# A two-helix minibinder against a Selenomonas head-tail connector protein

The binder covers a helical face of the head-tail connector protein from Selenomonas, rich in small and nonpolar side chains and bordered by polar, charged loops.

Target sequence: MAVTLAQVKDYLRIDADHENALLGTFMAAADSYLVAAVDGFTDKLSDTDFASKADMVKLALVSEMYRNRDPSNDQRTSFPYYIQSMIAQLQYWGDVVTEENSS

Starting binder, 66 residues: SIRQAIEAIEQLEPEFRKNAKEIIDRLKKAIDAGDEDAARDAARDLRDATRAYVLTVIMIMERALQ

Predicted starting complex, target first:
């Protein structure tokens, strides 16, 4: 995992430091969810391509947590579908070759 | 699996405790300074961090219960 607080702040266009602990909470929550959702997540990080994809998924998770802090969205028990799809790609890493429209 | 859920929660809880403490310290400093805007911001951040923590624990456990 190479996603830093500075990268998160740049991604979200946050200049101030007063939200650092809030963002740290989102980053920790994203890490823990991936550990729970992806079998062998930590072991797979030795694959640099997997790690790069995991970094992008983590940024998406943190962005979702940051944008949807509104209580009106708290009824969901899962992330939006596009995030679930990215997490599935991590779970089944190496098992599926993208073959739509290829032959 | 339930084992993955336990591992994830054990990883998350100490990070939340650390980050919540930092927000609470920021809240205390704002109160001591009489800075109402900073105090309100810190209180909102604490609420939002706590909400994210609780929701994540719930989502982890719901996944494990399926």
């Amino acid at each position: 995992m190479a996603v830093t607080l500075a990268q998160v702040k740049d991604y979200l266009r946050i200049d101030a430091d007063h939200e650092n602990a809030l963002l740290g909470t989102f980053m920790a929550a994203a890490d823990s969810y991936l550990v729970a959702a992806v079998d062998g997540f930590t072991d797979k990080l030795s694959d640099t391509d997997f790690a790069s994809k995991a970094d992008m998924v983590k940024l998406a998770l943190v962005s979702e947590m940051y944008r949807n802090r509104d209580p009106s969205n708290d009824q969901r028990t899962s992330f939006p579908y596009y995030i679930q799809s990215m997490i599935a790609q991590l779970q089944y890493w190496g098992d599926v070759v993208t073959e739509e429209n290829s032959s | 699996s339930i084992r993955q859920a336990i591992e994830a929660i054990e990883q998350l809880e100490p990070e939340f405790r650390k980050n919540a403490k930092e927000i609470i310290d920021r809240l205390k400093k704002a109160i001591d300074a009489g800075d109402e805007d900073a105090a309100r911001d810190a209180a909102r951040d604490l609420r939002d961090a706590t909400r994210a923590y609780v929701l994540t624990v719930i989502m982890i456990m719901e996944r494990a219960l399926q």

Each trial edits the parent sequence, meaning the best design so far, and is compared with it. All structures and outcomes are computed, not measured, and the score comes from the predicted interface.

## Contacts along both helices

Trial 1, L12W/N19W/I23F/R26N, ranks far lower. In the parent, these helix 1 residues follow the target from S32, A29 and A28 past T25, G24 and A21 to H18. The variant has no reliable pose. Three aromatics may overcrowd this closely fitted face, though no single edit can be blamed.

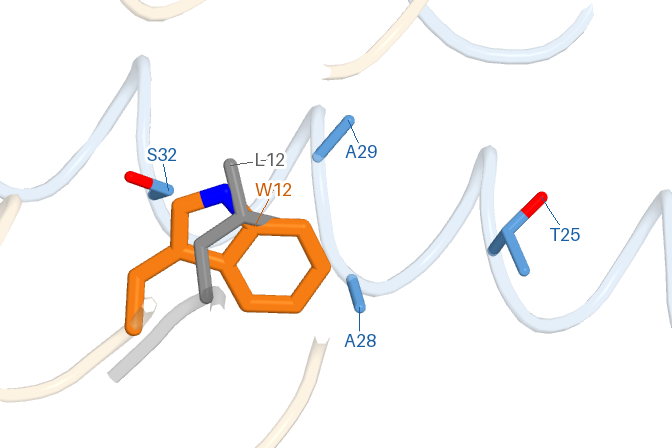
L12W beside target T25, A28, A29 and S32, with the old side chain gray, the new one orange and target residues blue. Only one of the repeated predictions is pictured each time, with dashes for its possible hydrogen bonds; the description keeps to bonds found in a majority of the models.

Trial 2, L12E/M59E, is far inferior by the score. Binder L12 rests on target A28, A29 and S32, and M59, in helix 2, on Y33, T77 and F79. No dependable complex emerges, plausibly because burying carboxylates costs hydration without supplying positive partners.

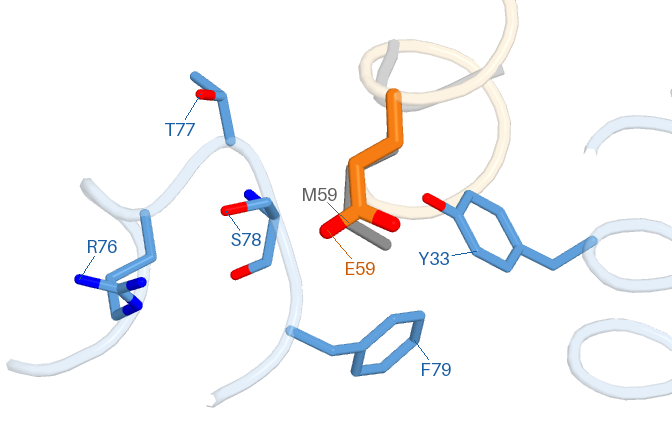
M59E laid onto the parent's pose near target Y33 and R76 to F79.

Trial 3, Q4E/E22M/I23V/A52K, underperforms badly in silico. Binder Q4 loses its hydrogen bonds to target D39 and the V35 and A36 backbone, and E4 puts like charge beside D39. M22 and V23 only graze A21. K52 keeps the F26 contact and reaches M65 and the N68 backbone. Repulsion may contribute, but is not isolated.

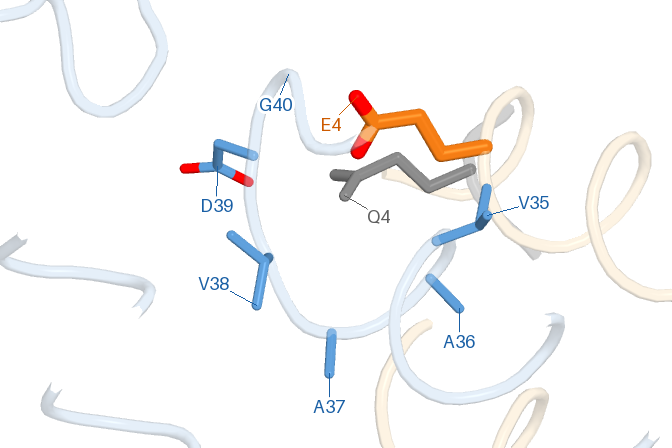
Q4E beside target V35 to G40.

Trial 4, N19V/I23H/A49N/M59Y, also ranks far lower. The parent's N19 and I23 meet target A21, its A49 meets T25, and its M59 lies against Y33 and F79. With no trustworthy pose for the variant, the cause stays unresolved.

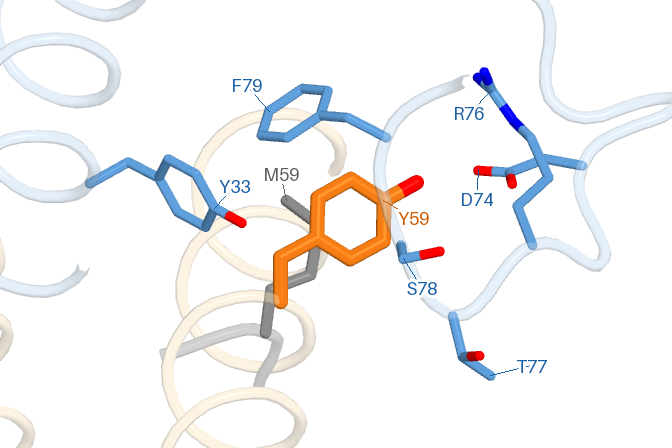
M59Y near target Y33, D74 and R76 to F79.

## The start of helix 1

Trial 5, Q4W, is predicted to bind more weakly. Tryptophan touches target G40 but gives up glutamine's hydrogen bonds to V35, A36 and D39, and binder N19 loses T25. This edge seems better served by a neutral amide than by bulk.

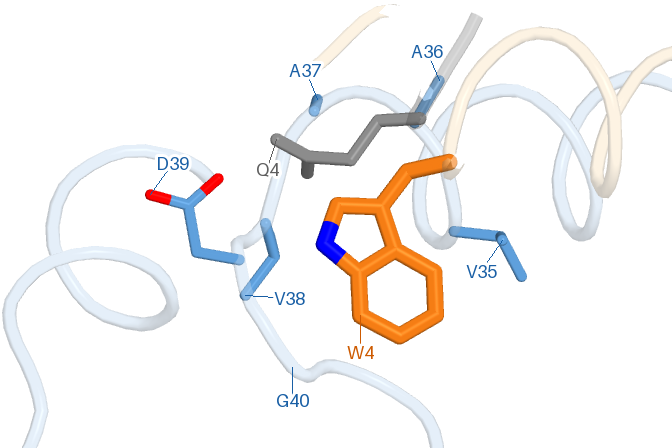
Q4W beside target V35 to G40.

Trial 6, A8R, is predicted to be very harmful. Binder A8 nestles against target S32, V35 and A36, with its backbone hydrogen-bonded to S32. Arginine loses S32, and neighbours Q4 and E7 lose contacts too, despite a new salt bridge from binder D45 to target R69. A small residue probably lets the helices approach closely.

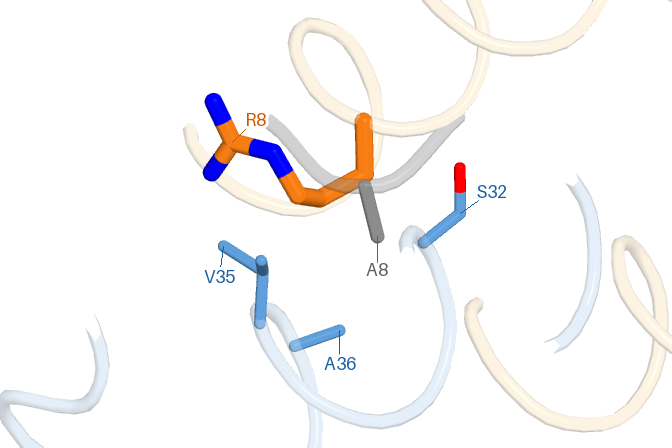
A8R beside target S32, V35 and A36.

## The middle of the interface

Trial 7, L12M/E36D/R44E/D45Q, is superior by the score. Binder M12 keeps target A29 and S32, drops A28 and adds a backbone hydrogen bond to S32. In helix 2, Q45 removes a negative charge beside target E19, retains L22 and hydrogen-bonds to the H18 backbone. Positions 36 and 44 make no lasting contact before or after. Relieved repulsion is a plausible reason, though credit belongs to the set. All four edits enter the parent sequence.

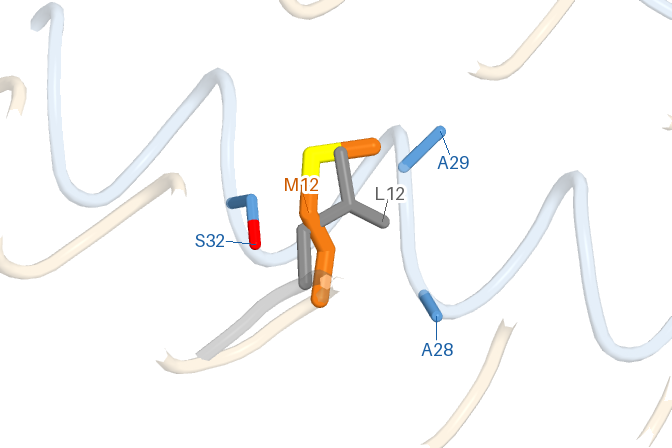
L12M beside target A28, A29 and S32.

Trial 8, E15D, is predicted to be harmless, with no clear gain. Both acids touch target A28, so the shorter reach seems to matter little. The parent keeps E15.

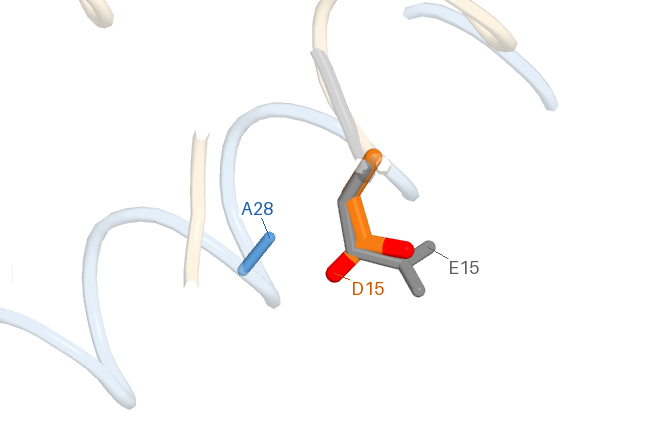
E15D beside target A28.

Trial 9, E22R/A52P/L55M/M59A, is far inferior by the score. In the parent, A52 meets target F26 and M59 meets Y33 and F79, while E22 and L55 contribute little contact. No reliable pose remains. Proline could distort helix 2, and alanine at 59 removes packing surface.

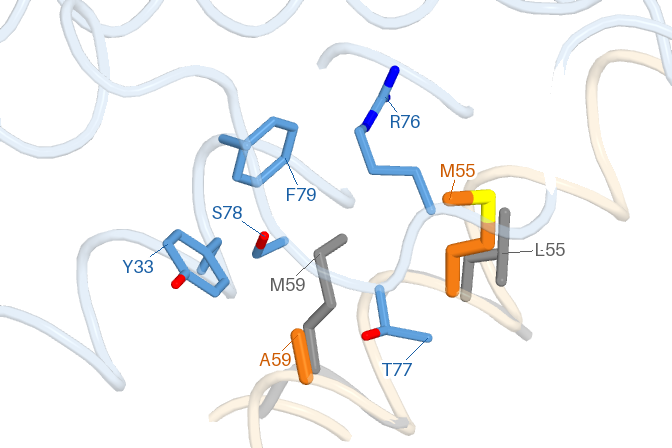
M59A and L55M laid onto the parent's pose near target Y33 and R76 to F79.

## Around target L22 and the R69 loop

Trial 10, Q11Y/D48Q/R51I/R63I, ranks about level. Binder Y11 gains a hydrogen bond to target D31, and Q48 trades a salt bridge with R69 for a hydrogen bond. I51 settles on P71, while I63 touches Y33 and A37 but loses arginine's bond to the A37 backbone. Gains and losses may cancel, and none of the edits is kept.

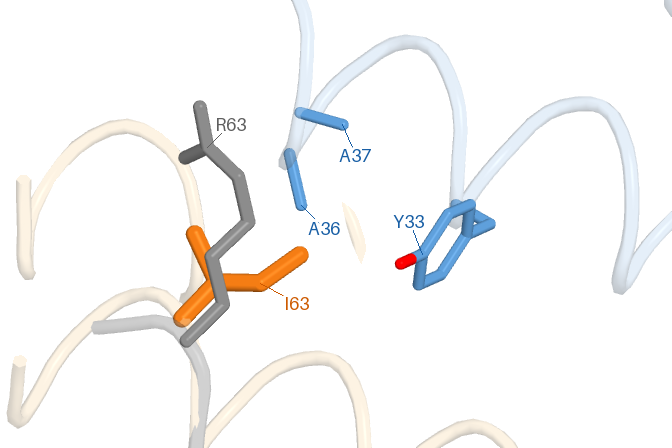
R63I beside target Y33, A36 and A37.

Trial 11, R26Q/D48E, is predicted to be neutral. Binder Q26 preserves the hydrogen bond to the target's H18 backbone, and E48 still touches R69 but without the salt bridge. That ion pair appears dispensable. The parent stands.

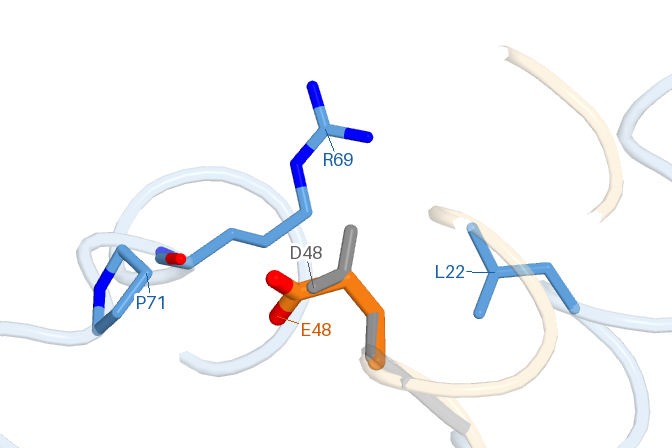
D48E beside target L22, R69 and P71.

Trial 12, E22V/I23L, performs much like the parent in silico. Binder V22 rests on target A21, which glutamate only brushes, and L23 keeps isoleucine's contact there. Extra nonpolar contact with this alanine apparently adds little, and neither edit is retained.

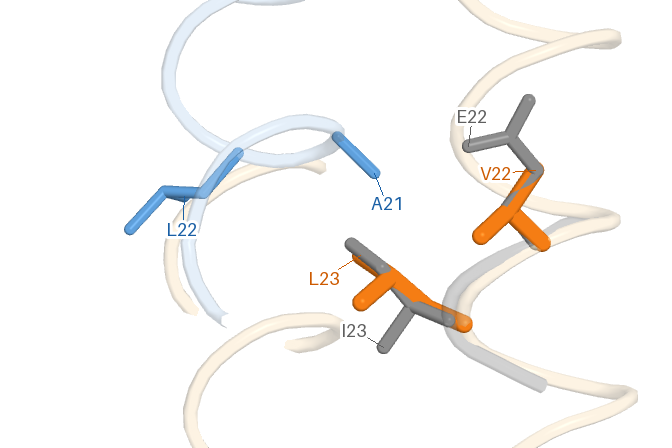
I23L and E22V beside target A21 and L22.

Trial 13, D48L, is predicted to bind more tightly. Leucine gives up the salt bridge but lies against both target L22 and R69. Nearby, binder R47 gains a hydrogen bond to the R69 backbone and a salt bridge with D74, and R51 meets N68. Bridging L22 and R69 with a nonpolar side chain seems worth more than the ion pair. L48 joins the parent sequence.

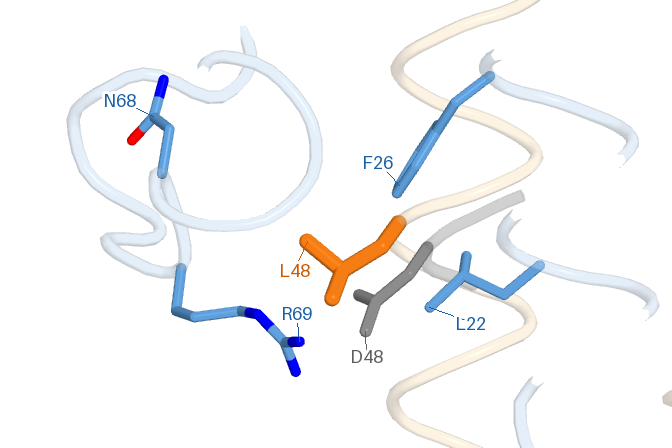
D48L beside target L22, F26, N68 and R69.

Trial 14, L48F/I60F, ranks far lower. Binder F48 keeps target L22 and R69 and adds D70, while F60 meets the same S32, Y33 and A36 as isoleucine. Binder R47 exchanges its R69 and D74 bonds for a salt bridge with D70. The contacts do not readily explain so large a drop, though either ring may fit poorly.

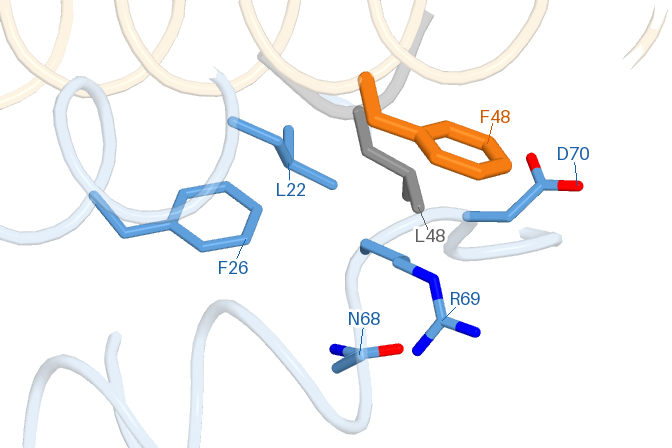
L48F beside target L22, F26, N68, R69 and D70.

## Helix 2 against target Y33 and the T77 loop

Trial 15, A39I/M59R, outperforms the parent in silico. Binder position 39 stays clear of steady target contact. R59 keeps methionine's packing on target Y33, T77 and F79, loses S78, and adds hydrogen bonds to the R76 and T77 backbone. Arginine's long stem and hydrogen-bonding tip probably suit this mixed site, although A39I may contribute indirectly. Both edits are carried forward.

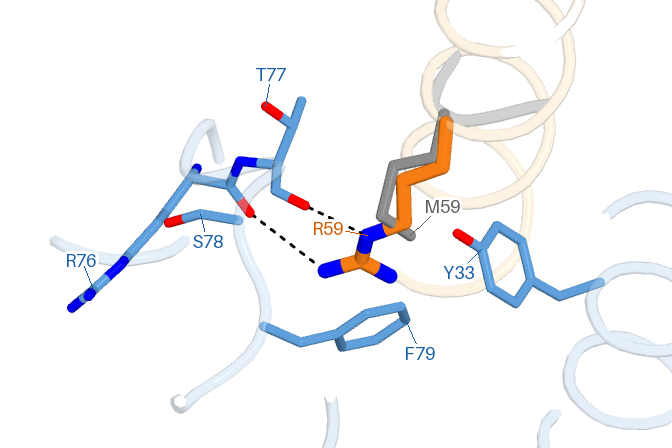
M59R beside target Y33 and R76 to F79.

Trial 16, L55K, is predicted to be severely harmful. In the current parent, binder L55 lies against target Q75 and R76, and with lysine no credible pose is found. Lost nonpolar packing, or positive charge near target R76 and binder R59, could be responsible.

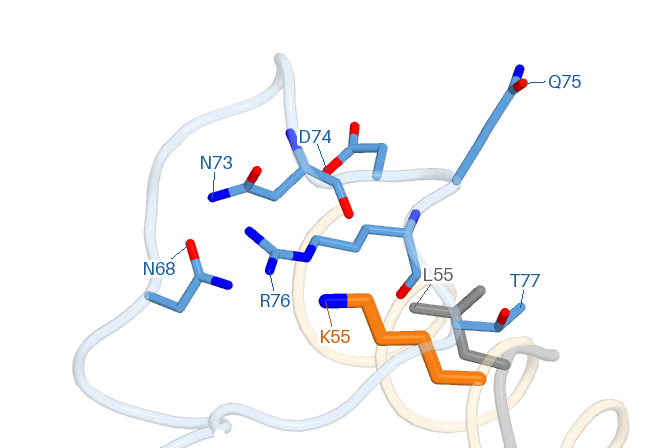
L55K laid onto the parent's pose near target N68 and N73 to T77.

Trial 17, A8F/D41S/A52T/R59N, underperforms heavily in silico and yields no dependable complex. It removes binder D41's like charge near target E19, but also enlarges the alanines facing S32 and F26 and shortens the residue that reaches the R76 and T77 backbone. These effects cannot be separated.

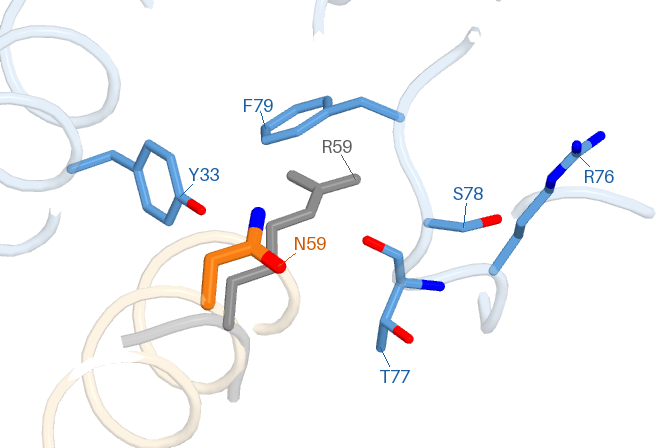
R59N laid onto the parent's pose near target Y33 and R76 to F79.

## The whole interface

The best design comes from trial 15 and carries L12M/E36D/A39I/R44E/D45Q/D48L/M59R. It ranks far higher than the start, and its interface is predicted with confidence.

Final sequence: SIRQAIEAIEQMEPEFRKNAKEIIDRLKKAIDAGDDDAIRDAAEQLRLATRAYVLTVIRIMERALQ

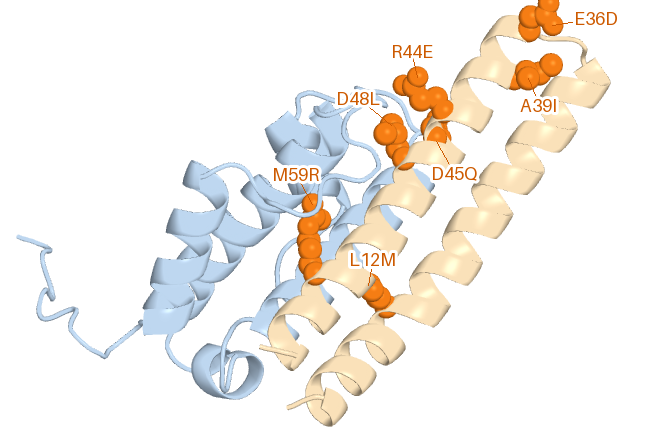
The final complex, with the target pale blue, the binder pale orange and side chains that differ from the start as orange spheres.

The predictions favor a close, largely nonpolar fit along the target's helical face: small A8 at target S32 and A36, flexible M12 at A29, and I60 at Y33. Binder A49 and A52, facing T25 and F26, also seem best left small, though they change only in combination with other edits.

Toward the loops, the predictions favor neutral Q45 beside target E19, leucine at 48 between L22 and R69, and leucine over lysine at 55. Long hydrogen-bond donors suit the loop backbone, with binder R59 reaching R76 and T77, and R47 and R51 also pairing with target D74. The evidence is cleanest for A8, L48 and L55, each tested by a single edit, while positions 15, 22, 23 and 26 tolerate some change.

The predictions argue against bulk at binder positions 4 and 8 and lysine at 55. Less certainly, they disfavor crowding the helical face with aromatics, proline within helix 2, acids at 12 and 59, and negative charge beside target E19 or D39.